User: What chemical problem does this site on a Pseudoalteromonas tail fiber assembly protein pose for an antibody Fv?

Target: MLLSGTLNGKKVCNIEASSDLITEVQKVELQKSVDRLCLRKKRNALISKYDWTQMPDAPLTQEQKVVWSEYRQALRDLPQQFEDIHDAVWPVAPNA

Starting design: VH: EVKLHQSGAELVNPGASVKISCKAPGYTFTEFFMEWVKQRPGHGLEWIGEIFPGDGDTNYNEKFKDKATFTADTSSNTAYMQLSSLTSDDSAVYYCAKSPFDYWGQGTTVTVSS VL: DIELTQSPSSMYASLGERVTITCKASQDISNNVNWFQQKPGKSPKTLIYHASNLKDGVPSRFSGSGSGQDYSLIISSLEFEDMGIYYCLQSFGWPYTFGGGTKLELK

Predicted complex (target, then binder):
Amino acid sequence: MLLSGTLNGKKVCNIEASSDLITEVQKVELQKSVDRLCLRKKRNALISKYDWTQMPDAPLTQEQKVVWSEYRQALRDLPQQFEDIHDAVWPVAPNA
Amino acid sequence: EVKLHQSGAELVNPGASVKISCKAPGYTFTEFFMEWVKQRPGHGLEWIGEIFPGDGDTNYNEKFKDKATFTADTSSNTAYMQLSSLTSDDSAVYYCAKSPFDYWGQGTTVTVSS
Amino acid sequence: DIELTQSPSSMYASLGERVTITCKASQDISNNVNWFQQKPGKSPKTLIYHASNLKDGVPSRFSGSGSGQDYSLIISSLEFEDMGIYYCLQSFGWPYTFGGGTKLELK
Repeated sequence: MLLSGTLNGKKVCNIEASSDLITEVQKVELQKSVDRLCLRKKRNALISKYDWTQMPDAPLTQEQKVVWSEYRQALRDLPQQFEDIHDAVWPVAPNA
Repeated sequence: EVKLHQSGAELVNPGASVKISCKAPGYTFTEFFMEWVKQRPGHGLEWIGEIFPGDGDTNYNEKFKDKATFTADTSSNTAYMQLSSLTSDDSAVYYCAKSPFDYWGQGTTVTVSS
Repeated sequence: DIELTQSPSSMYASLGERVTITCKASQDISNNVNWFQQKPGKSPKTLIYHASNLKDGVPSRFSGSGSGQDYSLIISSLEFEDMGIYYCLQSFGWPYTFGGGTKLELK
């Protein structure tokens, strides 16, 4: 398994998880960096996907607009609450 | 009223840097991504990337990650794009646009002398 | 990268004619499509967002349709002021990508 991420402020790419060239502590730090990036990328994608619901002329009722706004706020707050994508509790998108 | 206003045209030497501003009054600046787009004759429109002014997070098109740097100043509702190590391929019109691309700036022409 | 194939690349049309411009995505993009008009020397102007929503202030002769991978911009009765270049954009996945454009000229 190959690891990539940030180690001591430097980008490190494609290091074998079994490599003797890095310590177990460094492997854990690389995985944390990847998990942090993944949480932020998922959060950003969900915000962007639903930006249209905030348009004044979107075909949504006022109640629906409020529910979408609350969903988007929960997404905006998520990186403050969790650093690790595996620990994150994701809000559920409206109108399923 | 949403009105994106960009800084003026730039004529620059190869190897230099330029910083383009995009003032974005008329909406809650911190709640939407600001998009950056490049347009050259014969190359159409290319997405450079985006910044979320609310927390400063960025997403770059891989093609531009070593070329462009985004920042935002929430006290002035202004987004910035810096282009570095300029070459003739960087000569283009650059646009800012508010997500979801519902408003565009007027464009900034960058000309890199050869 | 998600490719948008826009057709035609250019066309001539007469005043009053119905014009259809298509945008085909390389994968399902779930209506995350915008349409823009650009006139020479001007910035793009948003016509349609989220596949079919007409932006306020855009004439009702413009409409958008489609789903999945296949999207269309329709001008029901061409006006002289509609000359220009039209682009589609997908915002479903990074990097966001534009169609190659359709140049619309008066016949």

Advisor: The site mixes charges with hydrophobic side chains. Its helices present Arg40, Lys41, Arg43, Lys49, Arg72 and Arg76 along with Ile47, Asp51 and Trp52, while a loop adds Met55, Asp57 and Pro59. A binder has to cover the nonpolar surface without stranding the charges. All structures and binding changes here are computed, not measured.

Binder residues carry VH or VL and are numbered sequentially along each chain; unlabelled residues are the target's. Each variant is built on the template, the best design so far, and compared with it.

User: Is VH E31D/F52L with VL N53L a tighter or a looser binder than the starting design?

Advisor: Much tighter, by prediction, so it becomes the template. VH Asp31 keeps the glutamate's backbone hydrogen bond to Arg72 and adds a salt bridge to Arg76. VL Leu53 rests on Trp52 as well as Pro59, a nonpolar patch suited to leucine. VH Leu52, however, gives up the phenylalanine's packing on Ile47 and Arg76, and VL Tyr96 loses its hydrogen bond to Ser48. The new salt bridge and packing plausibly outweigh this, though no change is tested alone.

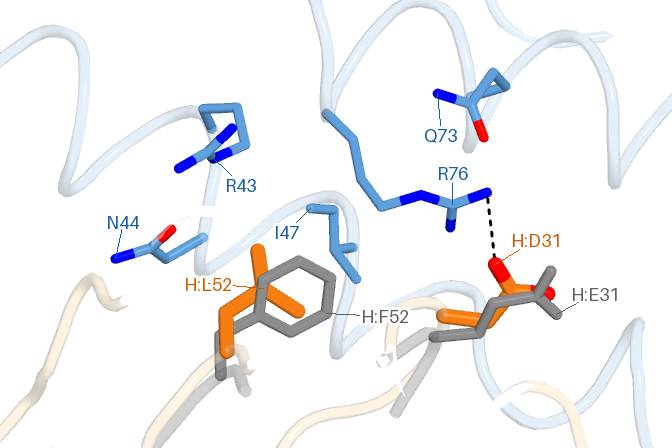
VH E31D/F52L near Arg43, Ile47 and Arg76, with old side chains gray, new ones orange and target residues blue. In every panel, a dashed line is a polar contact in that particular model; the discussion ignores those that don't recur across predictions.

User: Does VH L52N with VL H50E/L54A improve complementarity?

Advisor: No, predicted binding worsens. VH Asn52 loses the leucine's light touch on Ile47, VL Glu50 replaces a ring against Trp52 with a charge, and VL Ala54 still only grazes Asp57. VL Tyr49 also slips off Met55. Poorer cover of hydrophobic surface may be the cost.

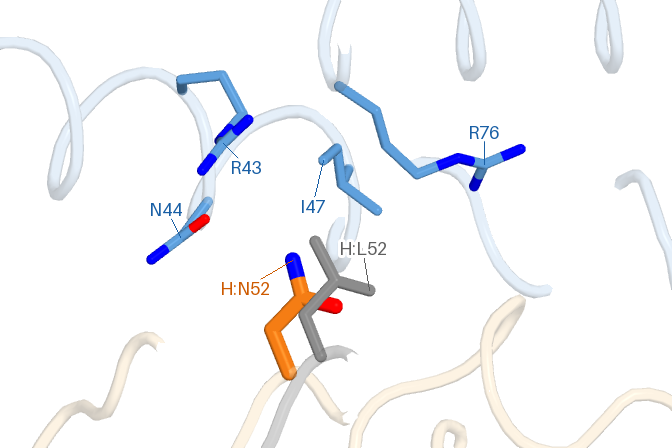
VH L52N beside Arg43, Asn44, Ile47 and Arg76.

User: Is VH F32W/D102K with VL K55N expected to enhance or reduce affinity?

Advisor: It is expected to reduce it sharply, and no reliable complex emerges. In the template, VH Phe32 lies against Asp51, Gln54 and Met55, VH Asp102 meets Met55, and VL Lys55 brushes Asp57. Tryptophan may be too bulky there, but without a dependable structure that is conjecture.

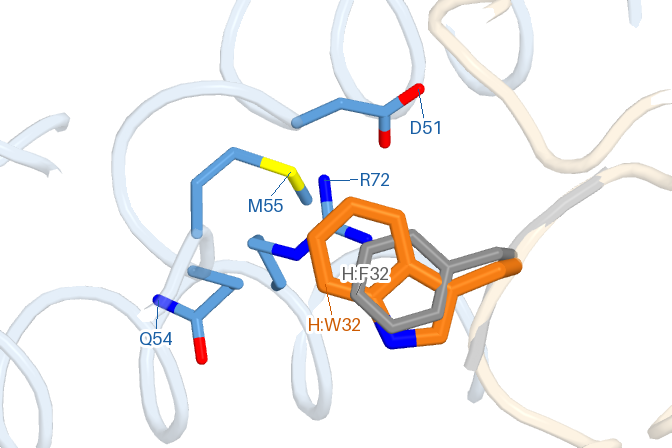
VH F32W laid onto the template's pose, near Asp51, Gln54, Met55 and Arg72.

User: Does VH T30E/D31Y bring about stronger binding?

Advisor: No, predicted binding weakens greatly, leaving the Fv's placement uncertain. VH Thr30 only skims Arg76, whereas VH Asp31 pairs with its charge. Tyrosine cannot form that salt bridge, and the neighbouring glutamate apparently fails to compensate.

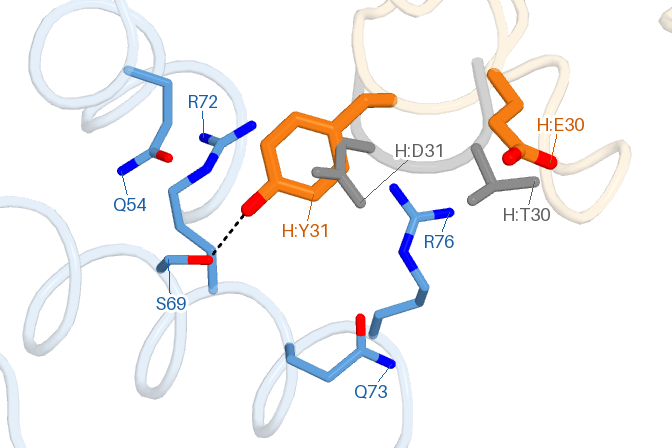
VH T30E/D31Y near Gln54, Arg72 and Arg76.

User: How does VH L52F/D102A with VL N32A affect the favourability of binding?

Advisor: It is essentially unaffected in the prediction, so the template stays. VH Phe52 regains Ile47 and Arg76, VH Ala102 touches Met55 as the aspartate does, and VL position 32 has no lasting contact either way. The bond from VL Tyr96 to Ser48 returns, while VH Phe32 leaves Asp51 and Met55. This hints that leucine at VH 52 is not the main source of the earlier gain.

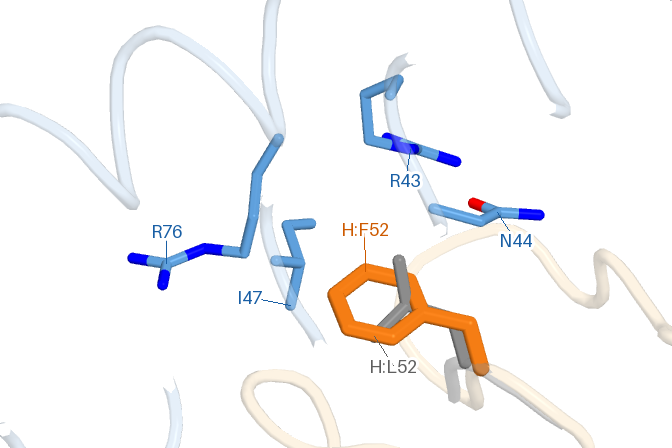
VH L52F beside Arg43, Asn44, Ile47 and Arg76.

User: Is the VH T30Y/D57Q variant tighter or looser?

Advisor: It is predicted to be far looser, with no trustworthy binding geometry. VH Asp57 normally lies against Arg40, forms a salt bridge with Arg43 and hydrogen-bonds to Asn44. Neutral glutamine gives up the charge pairing, a likely cost, though the added bulk of VH Tyr30 near Arg76 could contribute.

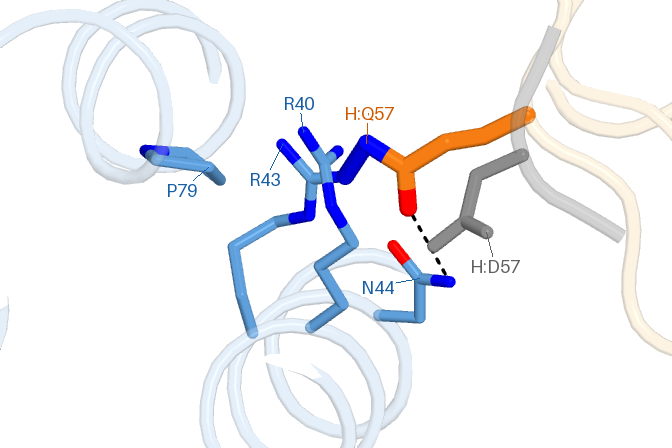
VH D57Q near Arg40, Arg43 and Asn44.

User: Does VH F33T/K98D with VL Y96R make a better fit?

Advisor: No, modelled binding is much worse, and the complex is unresolved. Threonine removes the VH Phe33 ring from Asn44 and Ile47. VH Lys98, at the edge of Met55, reverses charge, and VL Arg96 puts a cation near Ser48 on an already basic helix. Any of these could be responsible.

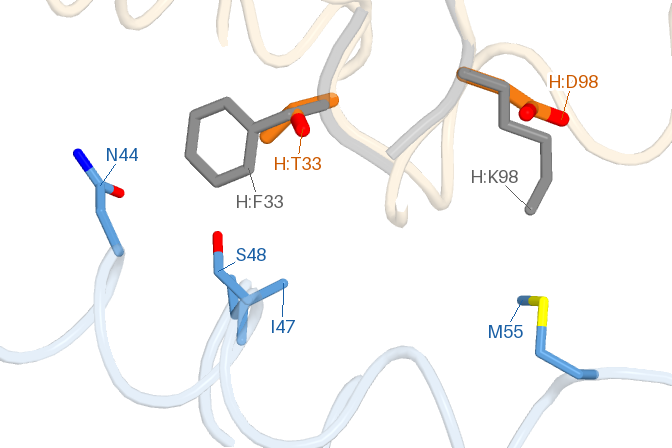
VH F33T/K98D laid onto the template's pose, near Asn44, Ile47, Ser48 and Met55.

User: Is VH N59K/P100I affinity-enhancing or affinity-reducing?

Advisor: It is expected to be strongly reducing, with no credible docked structure. VH Asn59 hydrogen-bonds to Lys41, which a lysine would tend to repel. VH Pro100 sits against Asp51 and Met55, and isoleucine may disturb that fit or the shape of CDR-H3.

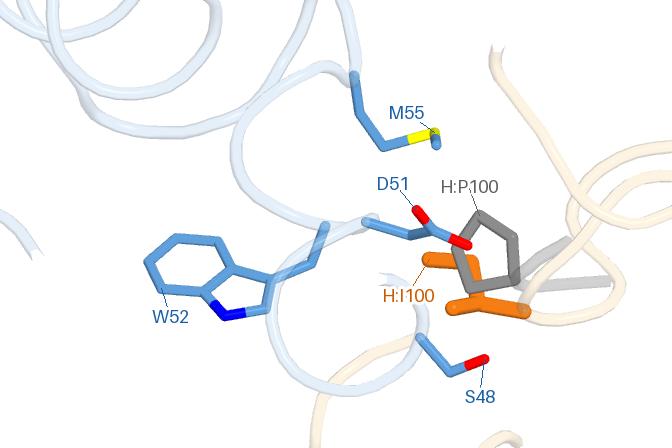
VH P100I near Ser48, Asp51, Trp52 and Met55.

User: Does VH D102L with VL Y49R strengthen binding?

Advisor: No, computed binding falls steeply, and no orientation is convincing. VL Tyr49, a framework residue, lies across Trp52, Met55 and Asp57 and hydrogen-bonds to Asp57 and the Ala58 backbone. Arginine might pair with Asp57 but probably cannot reproduce that fit. The effect of VH Leu102 beside Met55 cannot be separated out.

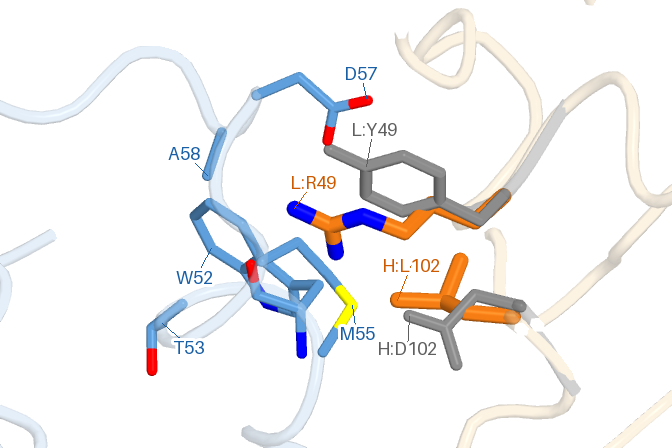
VL Y49R and VH D102L laid onto the template's pose, near Trp52, Met55, Asp57 and Ala58.

User: What does VH F33P/S99F/P100G do to the favourability of binding?

Advisor: It goes down in the prediction. VH Phe99 reaches Met55 but forfeits the serine's hydrogen bond to Asp51. VH Gly100 loses most of the proline's contact, and VH Pro33 trades Asn44 for Ser48 while keeping Ile47. VH Glu35 also ends up near Asp51, so that carboxylate swaps a donor for a like charge, which may explain the decline.

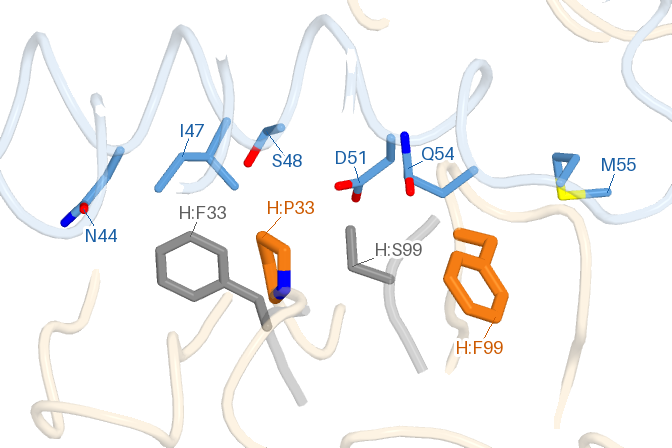
VH F33P/S99F near Ile47, Ser48, Asp51 and Met55.

User: Does VH F33S/S99Q with VL D56Y bind more tightly or more loosely?

Advisor: Far more loosely, as predicted, and without a well-defined complex. Tyrosine would relieve the repulsion between VL Asp56 and Asp57. However, VH Ser33 offers Ile47 little cover, and VH Gln99 may be too long to bond with Asp51 as serine does.

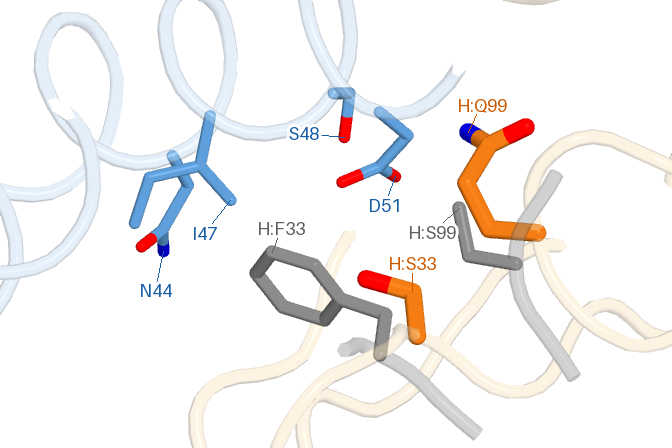
VH F33S/S99Q near Asn44, Ile47, Ser48 and Asp51.

User: Does VH D102A with VL S30D improve complementarity?

Advisor: Yes, predicted binding improves, and this becomes the template. VH Ala102 keeps the Met55 contact without a charge, and VL Asp30 just reaches Lys49, where the serine has no stable contact. VH Tyr103 joins in on Met55, VL Tyr96 bonds to Ser48 again, and VH Phe32 shifts from Asp51 and Met55 toward Arg72. Since D102A also appears in the variant that ties, attraction to Lys49 may be the difference, though the accompanying changes differ.

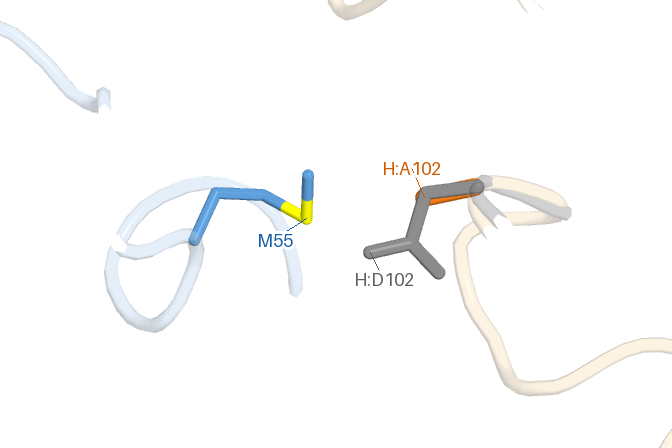
VH D102A beside Met55.

User: Should VH F33M/D55H/P100A enhance or reduce affinity?

Advisor: A large reduction is expected, with no dependable arrangement of the partners. Histidine removes the charge that VH Asp55 offers to Arg40 and Arg43. Methionine replaces the ring on Asn44 and Ile47, and alanine gives Asp51 and Met55 less surface than proline. The blame cannot be apportioned.

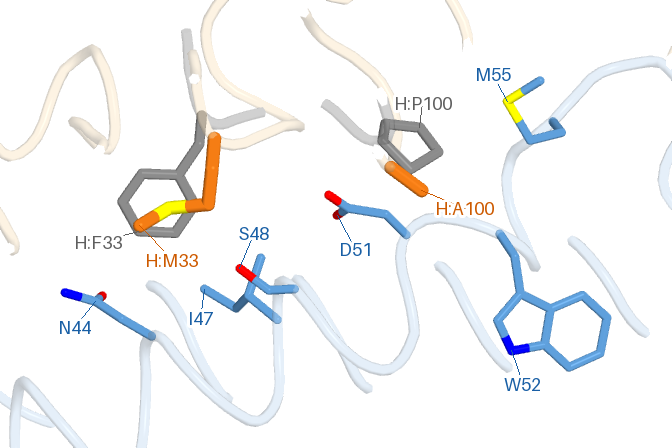
VH F33M/P100A near Asn44, Ile47, Asp51 and Met55.

User: Does VL N32A/F92D give stronger binding?

Advisor: Yes, stronger binding is predicted, and both changes enter the template. Contacts do not explain it: VL Ala32 loses the asparagine's faint touch on Lys49, and VL position 92 makes no persistent contact before or after. The added negative charge may suit this basic site from a distance.

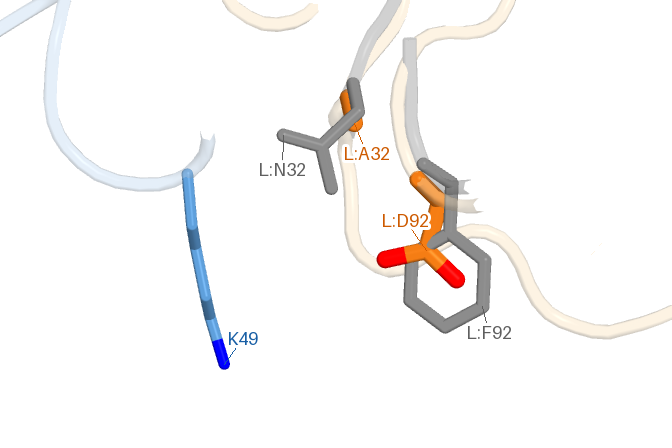
VL N32A/F92D shown with Lys49.

User: How does favourability respond to VH D31E with VL Y49Q?

Advisor: It goes down markedly in the prediction. VH Glu31 retains the aspartate's contacts with Arg72 and Arg76, salt bridge included. VL Gln49 keeps only Met55, losing the tyrosine's hold on Trp52, Asp57 and Ala58, and VH Phe32 leaves Arg72. The missing tyrosine is the likelier cause.

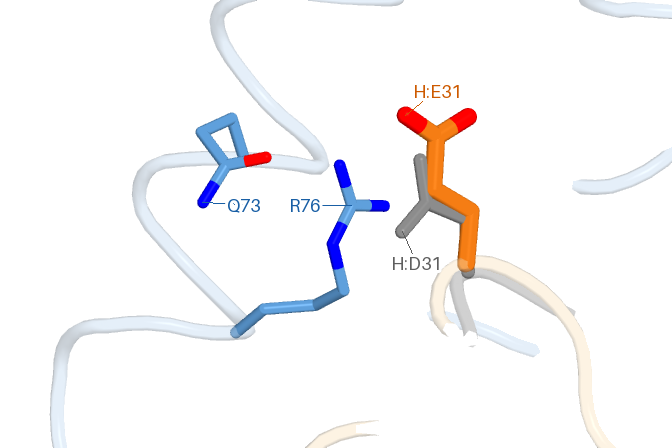
VH D31E beside Gln73 and Arg76.

User: Is VH D31Y/L52E a tighter or a looser binder?

Advisor: Much looser, by prediction, despite new contacts. VH Tyr31 lies along Gln54, Arg72 and Arg76 and hydrogen-bonds to Ser69, while VH Glu52 forms salt bridges with Arg43 and Arg76. Lost are the VH Asp31 salt bridge, VH Phe32 on Arg72 and the VL Tyr96 bond to Ser48. The contacts leave the size of the drop unexplained, but both variants with VH Tyr31 fare badly, suggesting that this position prefers an acid.

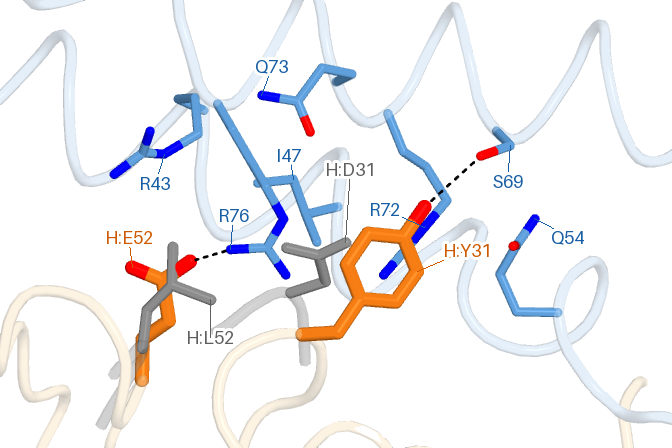
VH D31Y/L52E near Arg43, Ser69, Arg72 and Arg76.

User: Does VH S99T with VL Y49R improve the interface?

Advisor: No, predicted binding worsens greatly, and the complex cannot be placed reliably. Threonine keeps a hydroxyl for Asp51, though its methyl may crowd it. Arginine again removes the VL Tyr49 ring from Trp52 and Met55, the more suspect change given the other replacements there.

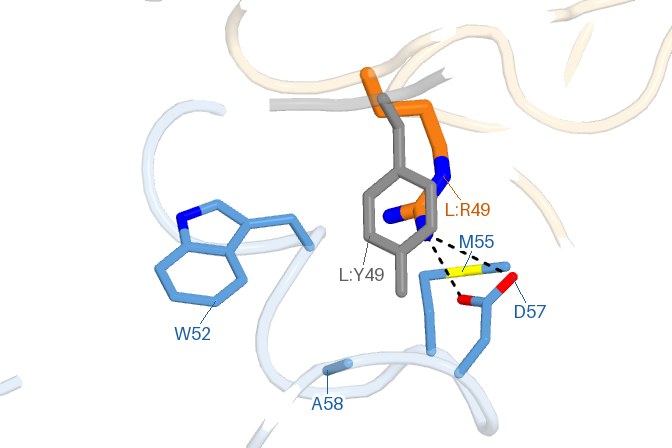
VL Y49R near Trp52, Met55, Asp57 and Ala58.

User: Which design is best overall?

Advisor: The one combining VH E31D/F52L/D102A with VL S30D/N32A/N53L/F92D. It is predicted to bind far better than the start, with moderate confidence in its interface, where VL Asp30 now forms a salt bridge with Lys49.

Final design: VH: EVKLHQSGAELVNPGASVKISCKAPGYTFTDFFMEWVKQRPGHGLEWIGEILPGDGDTNYNEKFKDKATFTADTSSNTAYMQLSSLTSDDSAVYYCAKSPFAYWGQGTTVTVSS VL: DIELTQSPSSMYASLGERVTITCKASQDIDNAVNWFQQKPGKSPKTLIYHASLLKDGVPSRFSGSGSGQDYSLIISSLEFEDMGIYYCLQSDGWPYTFGGGTKLELK

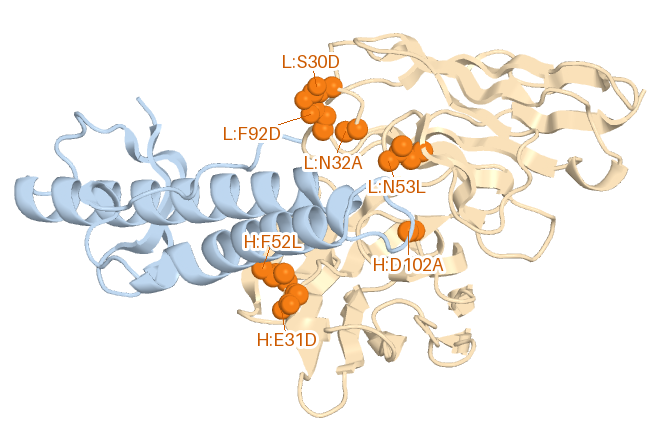
The final complex, with the target pale blue, the binder pale orange and side chains that differ from the start as orange spheres.

User: What does this target want from a binder?

Advisor: The predictions favor acids facing its basic residues: VH Asp31 at Arg76, VH Asp55 and Asp57 at Arg43 and Arg40, and VL Asp30 at Lys49. They favor nonpolar cover elsewhere: VH Phe33 on Ile47, VH Pro100 and Ala102 on Met55, VL Leu53 on Trp52 and Pro59, and VL Tyr49, which both packs and hydrogen-bonds along the loop. Small polar side chains suit Asp51 and Lys41, supplied by VH Ser99 and Asn59.

They disfavor replacing VL Tyr49 or VH Phe33, enlarging VH Ser99, neutralizing those VH aspartates, and adding cations near the basic helix. Nor is an acid welcome everywhere, as the variants with glutamate at VH 52 or VL 50 suggest. Because every variant combines changes, these preferences remain inferences.